Engineer: The site on ribosome-binding factor A from Prochlorococcus marinus mixes acidic and polar groups with a few hydrophobic side chains. A binder has to cover the greasy parts while replacing the hydrogen bonds that buried polar groups would otherwise make with water.

The target is: MPNNFRLAKVSSLLKKEITLILQNDLENDLIRDYFVNISKIDLSGDLQHCKIYITSTAKETVRKEIVANLNTAKSFIRNNLGKRIEMRRVPEIIFKEDIVLDKGLSVLKLLDELKNKHQDKNYEDKDANS

The starting nanobody is: EVQLVESGGGVVQPGGSLRLSCAASGFTISTYTLYWYRQAAGIERELIASISTSNSKLYVKSVKGRFTISRDNSENTMYLQMNSLRAEDTGLYYCAKPKKPSNYGVDPDDPDLLYWGQGTLVTVSS

Structure prediction before any mutation:
């Protein structure tokens, strides 16, 4: 297994470079208009699969549109990521909503543990006990 | 039958403009995210722009500010207005649509998941 230092280092690099691609290599109305940001990256231990969680100012229906829009461009993003990072295999990527509720505020990215248990079930609604 | 027919390509000088059209038949364009790709000689097809069902637009860096994607649902036609053309814009331009409606995820890098037109050639040369 890769150790935690290697996984954390690659995850931080991926988050940085994907953020730059979204800011600089695409002009995307939804990203600009709804202030879309990457809140966290979940990179698998074998470095082959990367879930990219995003937040925005958008309401639920537009959030789903944003995620679908980003996923239609994921191959462009992976190709540019490969040009920026000298990895032999760029991980498969998928964009997902990061449904984070913070006490009294809508754009604090720090209450993941409590709301992730509840919000993770919402992310996997077909598989959740809902 | 689903068909996409590109037109409007031609030879232009650097700094010139062209407007490409993608006429669709066999489906209603308003229900799909639509794409423009281009292919230069010896290079794989590259995404350059998309327009979602909500008219949200995406452009890659190499064309942003110069190209404008749009569509006319009453004509069932998508357009690409190309301004300030450069030699590196030379290539074969394709429109594409997913095989399933756009609110269903699609990987545009998988050509088996897209319908393609035949392409229209754009040549930028002095």
């Amino acid at each position: 297994m890769p150790n935690n230092f290697r996984l954390a280092k690659v995850s931080s690099l991926l988050k940085k470079e994907i953020t730059l691609i979204l800011q600089n290599d695409l002009e995307n109305d939804l990203i600009r208009d709804y202030f879309v940001n990457i809140s966290k990256i979940d990179l698998s231990g074998d470095l082959q699969h990367c879930k990219i969680y995003i937040t925005s100012t958008a309401k639920e229906t537009v959030r789903k549109e944003i995620v679908a829009n980003l996923n239609t461009a994921k191959s462009f993003i992976r190709n540019n990521l490969g040009k920026r990072i000298e990895m032999r295999r760029v991980p498969e990527i998928i964009f997902k909503e990061d449904i984070v509720l913070d006490k009294g505020l809508s754009v604090l990215k720090l209450l993941d543990e409590l709301k992730n248990k509840h919000q993770d079930k919402n992310y996997e609604d077909k598989d959740a006990n809902s | 039958e689903v068909q996409l027919v590109e037109s409007g390509g031609g030879v232009v000088q650097p700094g010139g403009s062209l407007r490409l059209s993608c006429a669709a038949s066999g489906f209603t364009i308003s229900t799909y995210t639509l794409y423009w790709y281009r292919q230069a000689a010896g290079i794989e097809r590259e995404l350059i722009a998309s327009i979602s069902t909500s008219n949200s637009k995406l452009y890659v860096k190499s064309v942003k500010g110069r190209f404008t994607i749009s569509r006319d649902n009453s004509e069932n036609t998508m357009y690409l207005q190309m301004n300030s053309l450069r030699a590196e814009d030379t290539g074969l331009y394709y429109c594409a649509k997913p095989k399933k409606p756009s609110n269903y995820g699609v990987d545009p890098d998988d050509p088996d998941l897209l319908y393609w037109g035949q392409g229209t050639l754009v040549t930028v040369s002095s």

Analyst: Every structure and change in binding here is computed, not measured. Numbering is sequential along each chain, not an antibody scheme. Initially, binder K57, Y59 and K61 pair backbone to backbone with target D29, E27 and D25. Binder S52 and S54 hydrogen-bond to target E65, while binder L58 and V60 rest against target L26 and F76.

Engineer: Is the interaction likely to be reinforced by D109V with P111E?

Analyst: No, it is predicted to be severely undermined, with no reliable binding pose. Neither CDR3 residue has a steady target contact in the parent, the best design so far, so the contacts don't explain the loss.

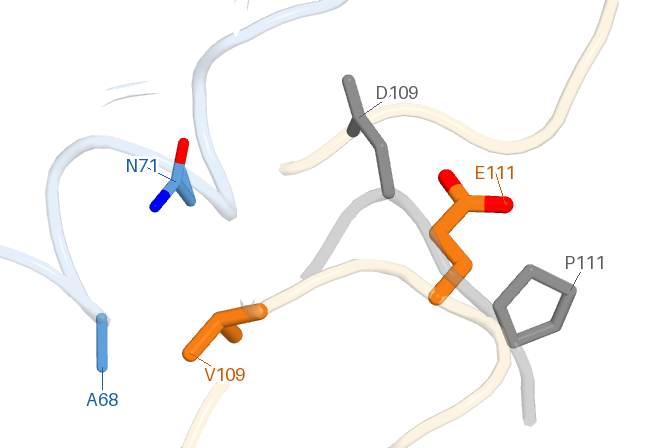
D109V and P111E near target A68 and N71, with old side chains gray, new ones orange and target residues blue. Throughout, dashed lines are the polar contacts of just the one model drawn; the text follows the consensus of the predictions, so the two can differ.

Engineer: Does the variant with L58M and P111E outperform the parent?

Analyst: No, they are predicted to bind alike, so the parent stays. In CDR2, L58 touches only target L26, whereas methionine also reaches N28, N69 and A73. Binder position 111 still has no steady contact. Both substitutions could be neutral, or they could cancel.

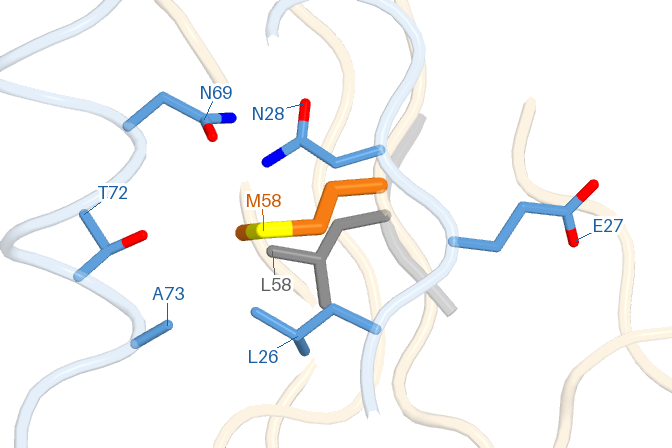
L58M among target L26, N28, N69 and A73.

Engineer: Is complex formation favoured or disfavoured by S56R with D107S?

Analyst: Strongly disfavoured in the prediction, which settles on no dependable pose. In the parent, CDR2 S56 lies against target L30 and CDR3 D107 grazes target K74. Arginine may be too bulky there, but either substitution could be responsible.

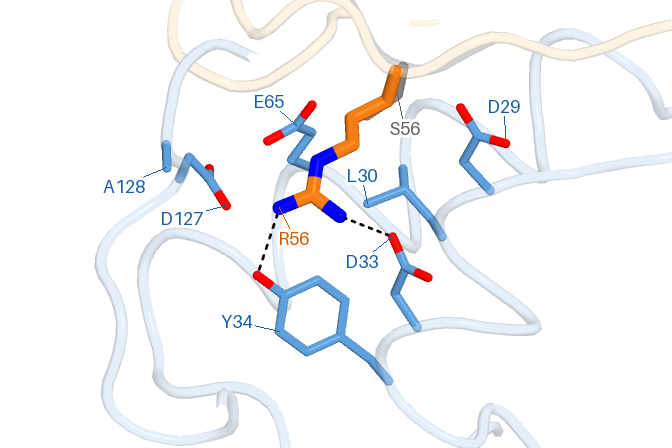
S56R near target D29, L30 and E65.

Engineer: Give me a call on P108G: keep, cut, or indifferent?

Analyst: Keep; predicted binding improves, making this the parent. The CDR3 proline has no steady contact, while glycine brushes target N71, T72 and K74. The pose shifts, and binder Y35 and D109 gain hydrogen bonds to the backbone of target T72. Removing proline's rigid ring plausibly lets the loop settle against the helix.

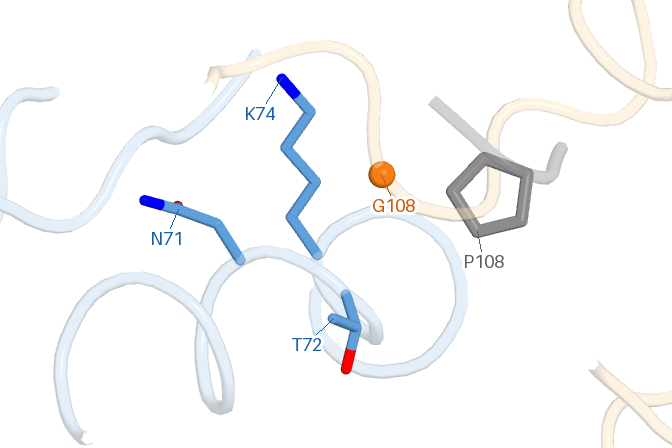
P108G beside target N71, T72 and K74.

Engineer: Is the variant with D109L and P111V worse at binding than the parent?

Analyst: Yes, it is predicted to be worse. Binder D109 now hydrogen-bonds to the backbone of target K74, S75 and F76, and to the S75 side chain. Leucine still touches target T72, but its side chain cannot accept hydrogen bonds. That probably matters more than binder position 111, which only skims target S75 either way.

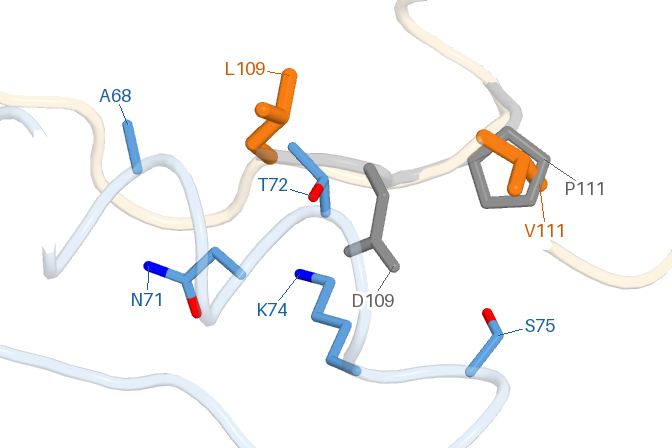
D109L and P111V near target T72, K74 and S75.

Engineer: Are T33S and L58M together likely to reinforce the interaction?

Analyst: Yes, the predicted gain is large, and both carry forward. In CDR1, serine gives up threonine's contact with target T72. Methionine keeps leucine's contacts with target L26 and A73 and adds N28 and N69. Its longer, flexible chain may fit this patch better, though the pair doesn't isolate that.

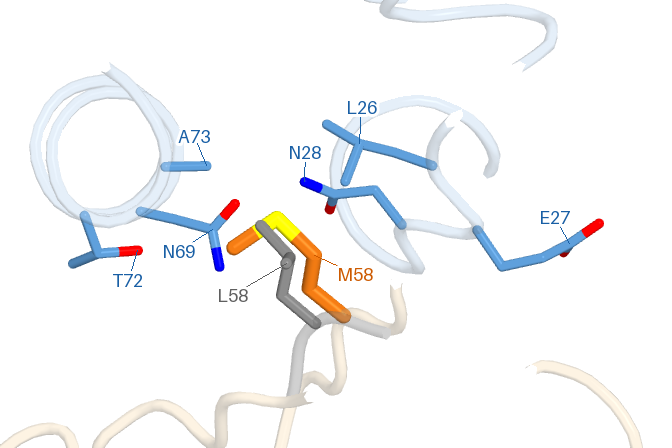
L58M among target L26, N28, N69 and A73.

Engineer: Does the D109A variant outperform the parent?

Analyst: No, it is predicted to underperform. Aspartate hydrogen-bonds to the target's K74 and S75 backbone and the S75 hydroxyl, while alanine merely grazes S75. This single substitution suggests that the carboxylate earns its place by satisfying those donors.

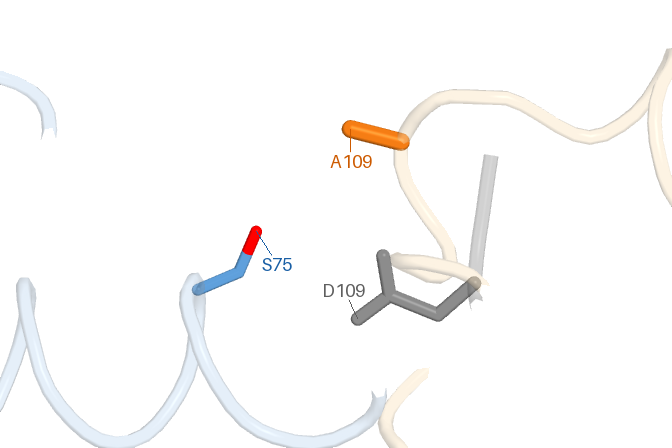
D109A beside target S75.

Engineer: Do S54T and S56G favour or disfavour complex formation?

Analyst: They are computed to disfavour it heavily. In CDR2, threonine preserves the hydrogen bond to target E65, but glycine loses serine's contact with target L30. Neighbouring binder K57 also loses its bonds to target D29. Glycine may loosen this segment, although threonine could share the blame.

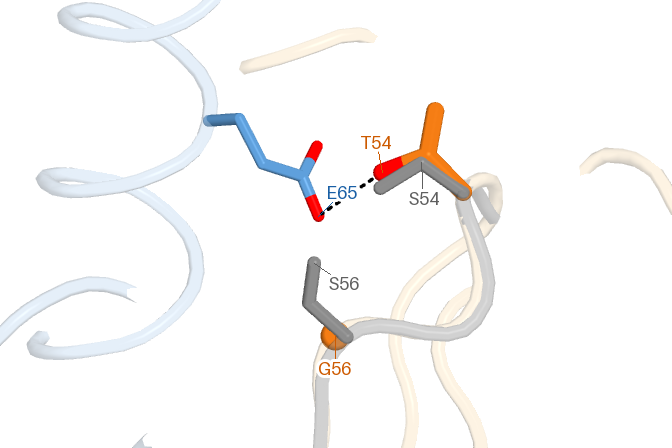
S54T and S56G near target E65.

Engineer: What is your call on S56N with D109W?

Analyst: Cut; predicted binding worsens sharply. Asparagine retains target L30, adds D29 and hydrogen-bonds to E65. Tryptophan spreads over target A68, N71, T72 and K74 but forfeits aspartate's hydrogen bonds. Broader contact may be a poor trade for those bonds, though the two effects aren't separated.

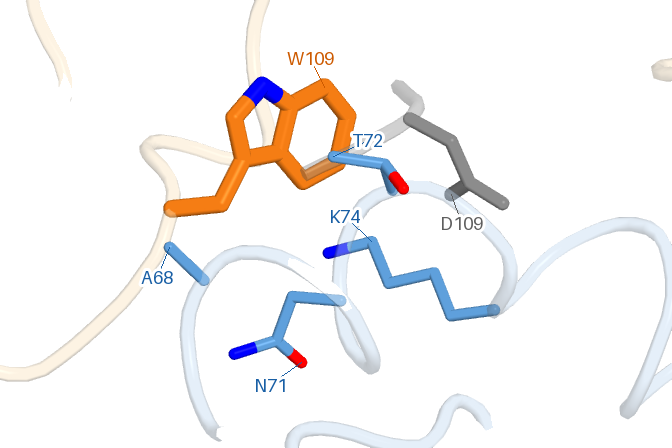
D109W against target A68, N71, T72 and K74.

Engineer: Is the reversion M58L worse at binding than the parent?

Analyst: Yes, far worse by prediction. Leucine keeps target L26, N28 and A73 but loses N69, and binder K57 again loses its bonds to target D29. This isolates methionine's value. Its unbranched chain may fit without disturbing the adjacent backbone pairing.

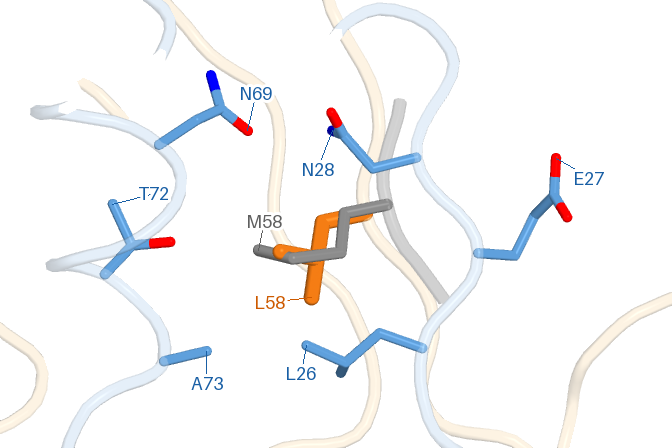
M58L among target L26, N28, N69 and A73.

Engineer: Is the interaction likely to be reinforced by T31D with S56A?

Analyst: Yes, it is modelled as reinforced, and this becomes the parent. CDR1 position 31 has no steady contact before or after, and alanine sits against target L30 as serine does. A small nonpolar group may suit that leucine better, but the contacts don't establish which substitution helps.

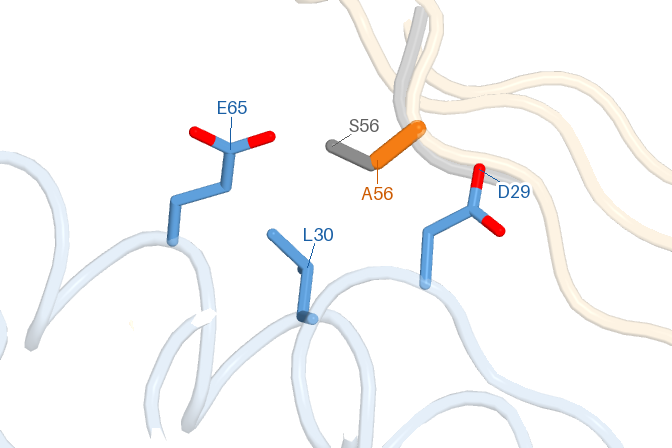
S56A near target D29, L30 and E65.

Engineer: Does the variant with G105Y and D107H outperform the parent?

Analyst: No, their predicted binding is similar. In CDR3, tyrosine replaces glycine's faint contacts at target A68 and N71 with packing against V67 and K96. Histidine swaps a light touch on target N71 for equally light ones on K74 and I94. Neither carries forward.

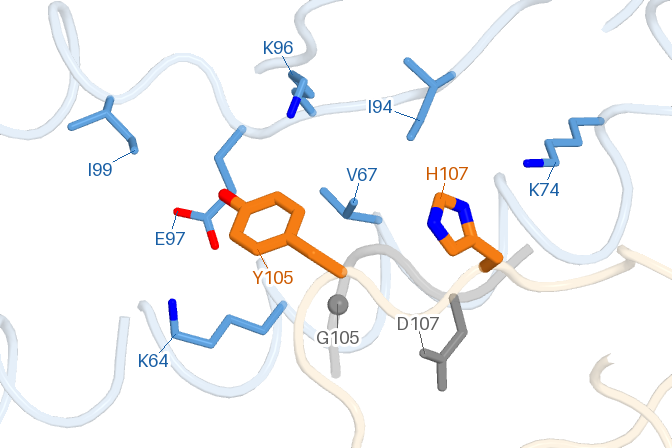
G105Y and D107H near target V67, K74, I94 and K96.

Engineer: Is complex formation favoured or disfavoured by P111E alone?

Analyst: Disfavoured, according to the prediction. Unlike proline, glutamate contacts target K74 and hydrogen-bonds to S75, but binder D109 loses its bonds to their backbone. The two carboxylates may compete for one spot. A similar cost might mask methionine's benefit in the earlier pairing with L58M, though that parent differs.

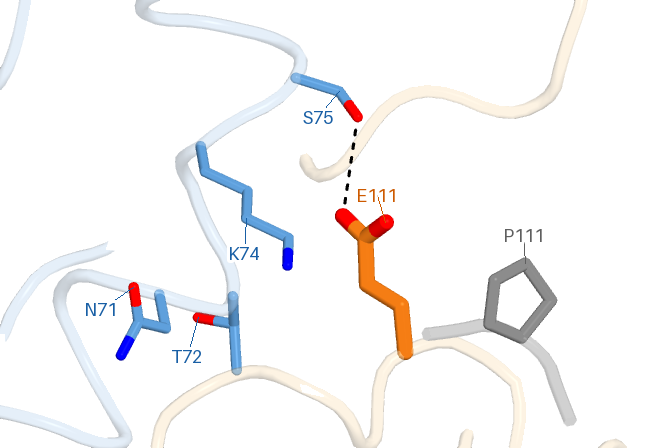
P111E near target T72, K74 and S75.

Engineer: Keep, cut, or indifferent on N103W with G105I?

Analyst: Indifferent; predicted binding is flat, and the parent stays. CDR3 position 103 makes no steady contact as either residue. Isoleucine lies against target V67, A68 and N71, where glycine offers little, yet the pair brings no net benefit.

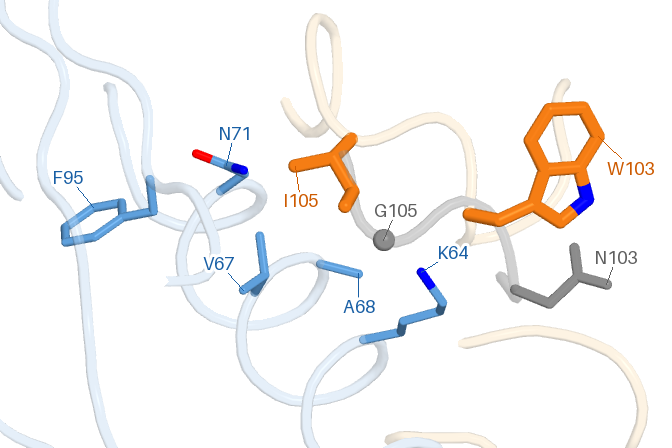
N103W and G105I with target V67, A68 and N71.

Engineer: Is the variant with D107E and D110G worse than the parent?

Analyst: Yes, it is expected to bind worse. Where aspartate brushes target N71, the longer glutamate reaches I94 and forms a salt bridge with K96. CDR3 position 110 has no steady contact either way, but binder D109 loses its bond to the backbone of target K74. Disturbing the loop may outweigh the new charge pair.

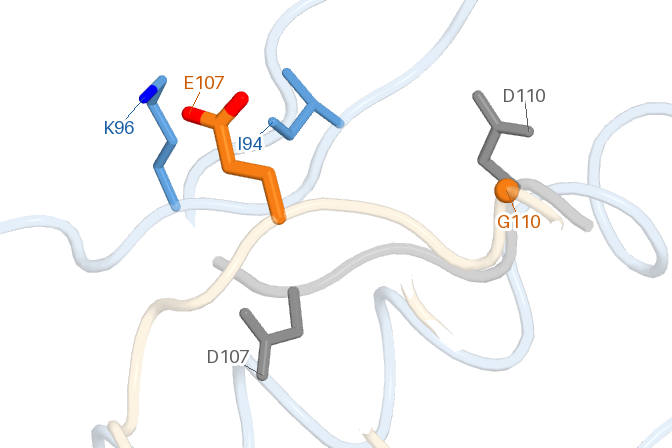
D107E and D110G with target I94 and K96.

Engineer: Is G105V likely to reinforce the interaction?

Analyst: No, predicted binding is about unchanged, so glycine stays. Valine trades slight contacts with target A68 and N71 for packing against I94, which binder V106 also reaches. Extra contact along this edge again seems to count for little.

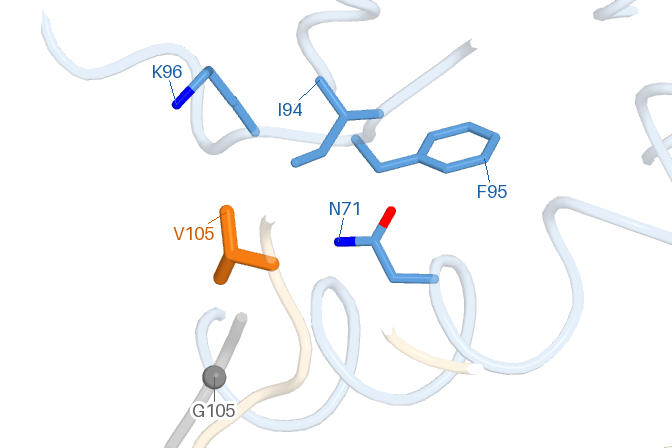
G105V near target N71, I94 and K96.

Engineer: Does the M58Y variant outperform the parent?

Analyst: No, it is predicted to underperform badly, and no trustworthy pose emerges. Methionine nestles among target L26, N28 and A73, where a rigid aromatic ring probably cannot fit.

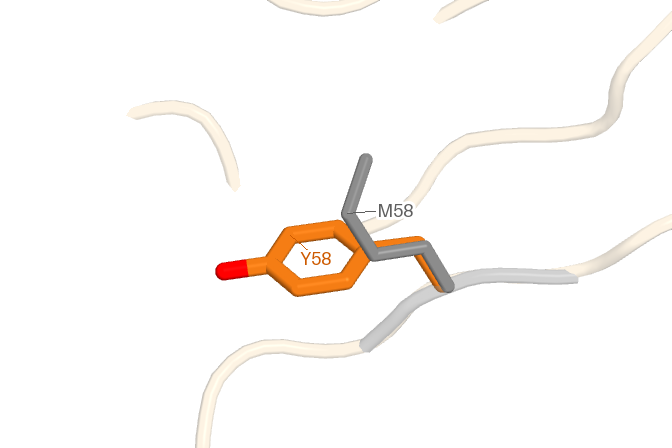
M58Y, with no target residue close enough to be drawn.

Engineer: Which design is best overall?

Analyst: The one carrying T31D, T33S, S56A, L58M and P108G. It is predicted to bind far better than the start, with a confidently modelled interface.

Its sequence is: EVQLVESGGGVVQPGGSLRLSCAASGFTISDYSLYWYRQAAGIERELIASISTSNAKMYVKSVKGRFTISRDNSENTMYLQMNSLRAEDTGLYYCAKPKKPSNYGVDGDDPDLLYWGQGTLVTVSS

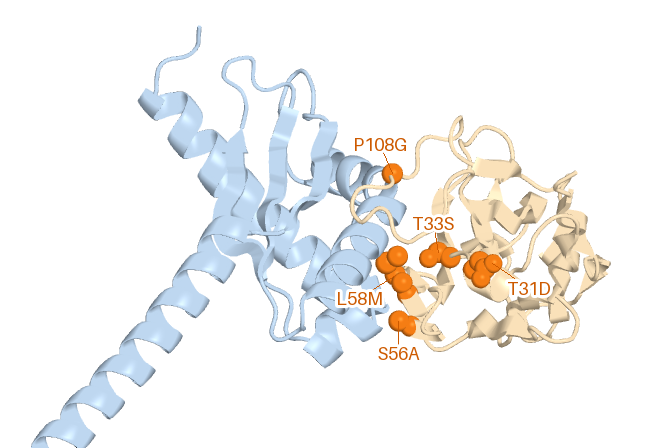
The final complex, with the target pale blue, the binder pale orange and side chains that differ from the start as orange spheres.

Engineer: What does this target want from a binder?

Analyst: The predictions favour backbone pairing from binder K57, Y59 and K61 to target D29, E27 and D25, with a flexible methionine at binder position 58 instead of leucine or tyrosine. Alanine or serine at binder position 56 suits target L30. Variants with arginine, asparagine or glycine there fare much worse, though each carries a second substitution. Binder S52 and S54 offer hydroxyls to target E65, and binder Y35 and V60 cover target T72 and F76, but none of these four is varied alone.

In CDR3, the predictions favour glycine at 108 and aspartate at 109, whose carboxylate bonds to target K74 and S75. They argue against hydrophobic replacements for that aspartate and against a nearby glutamate at 111, and they show no reward for bulk at 105. Above all, they disfavour adding contacts at the expense of the hydrogen bonds to the target's backbone.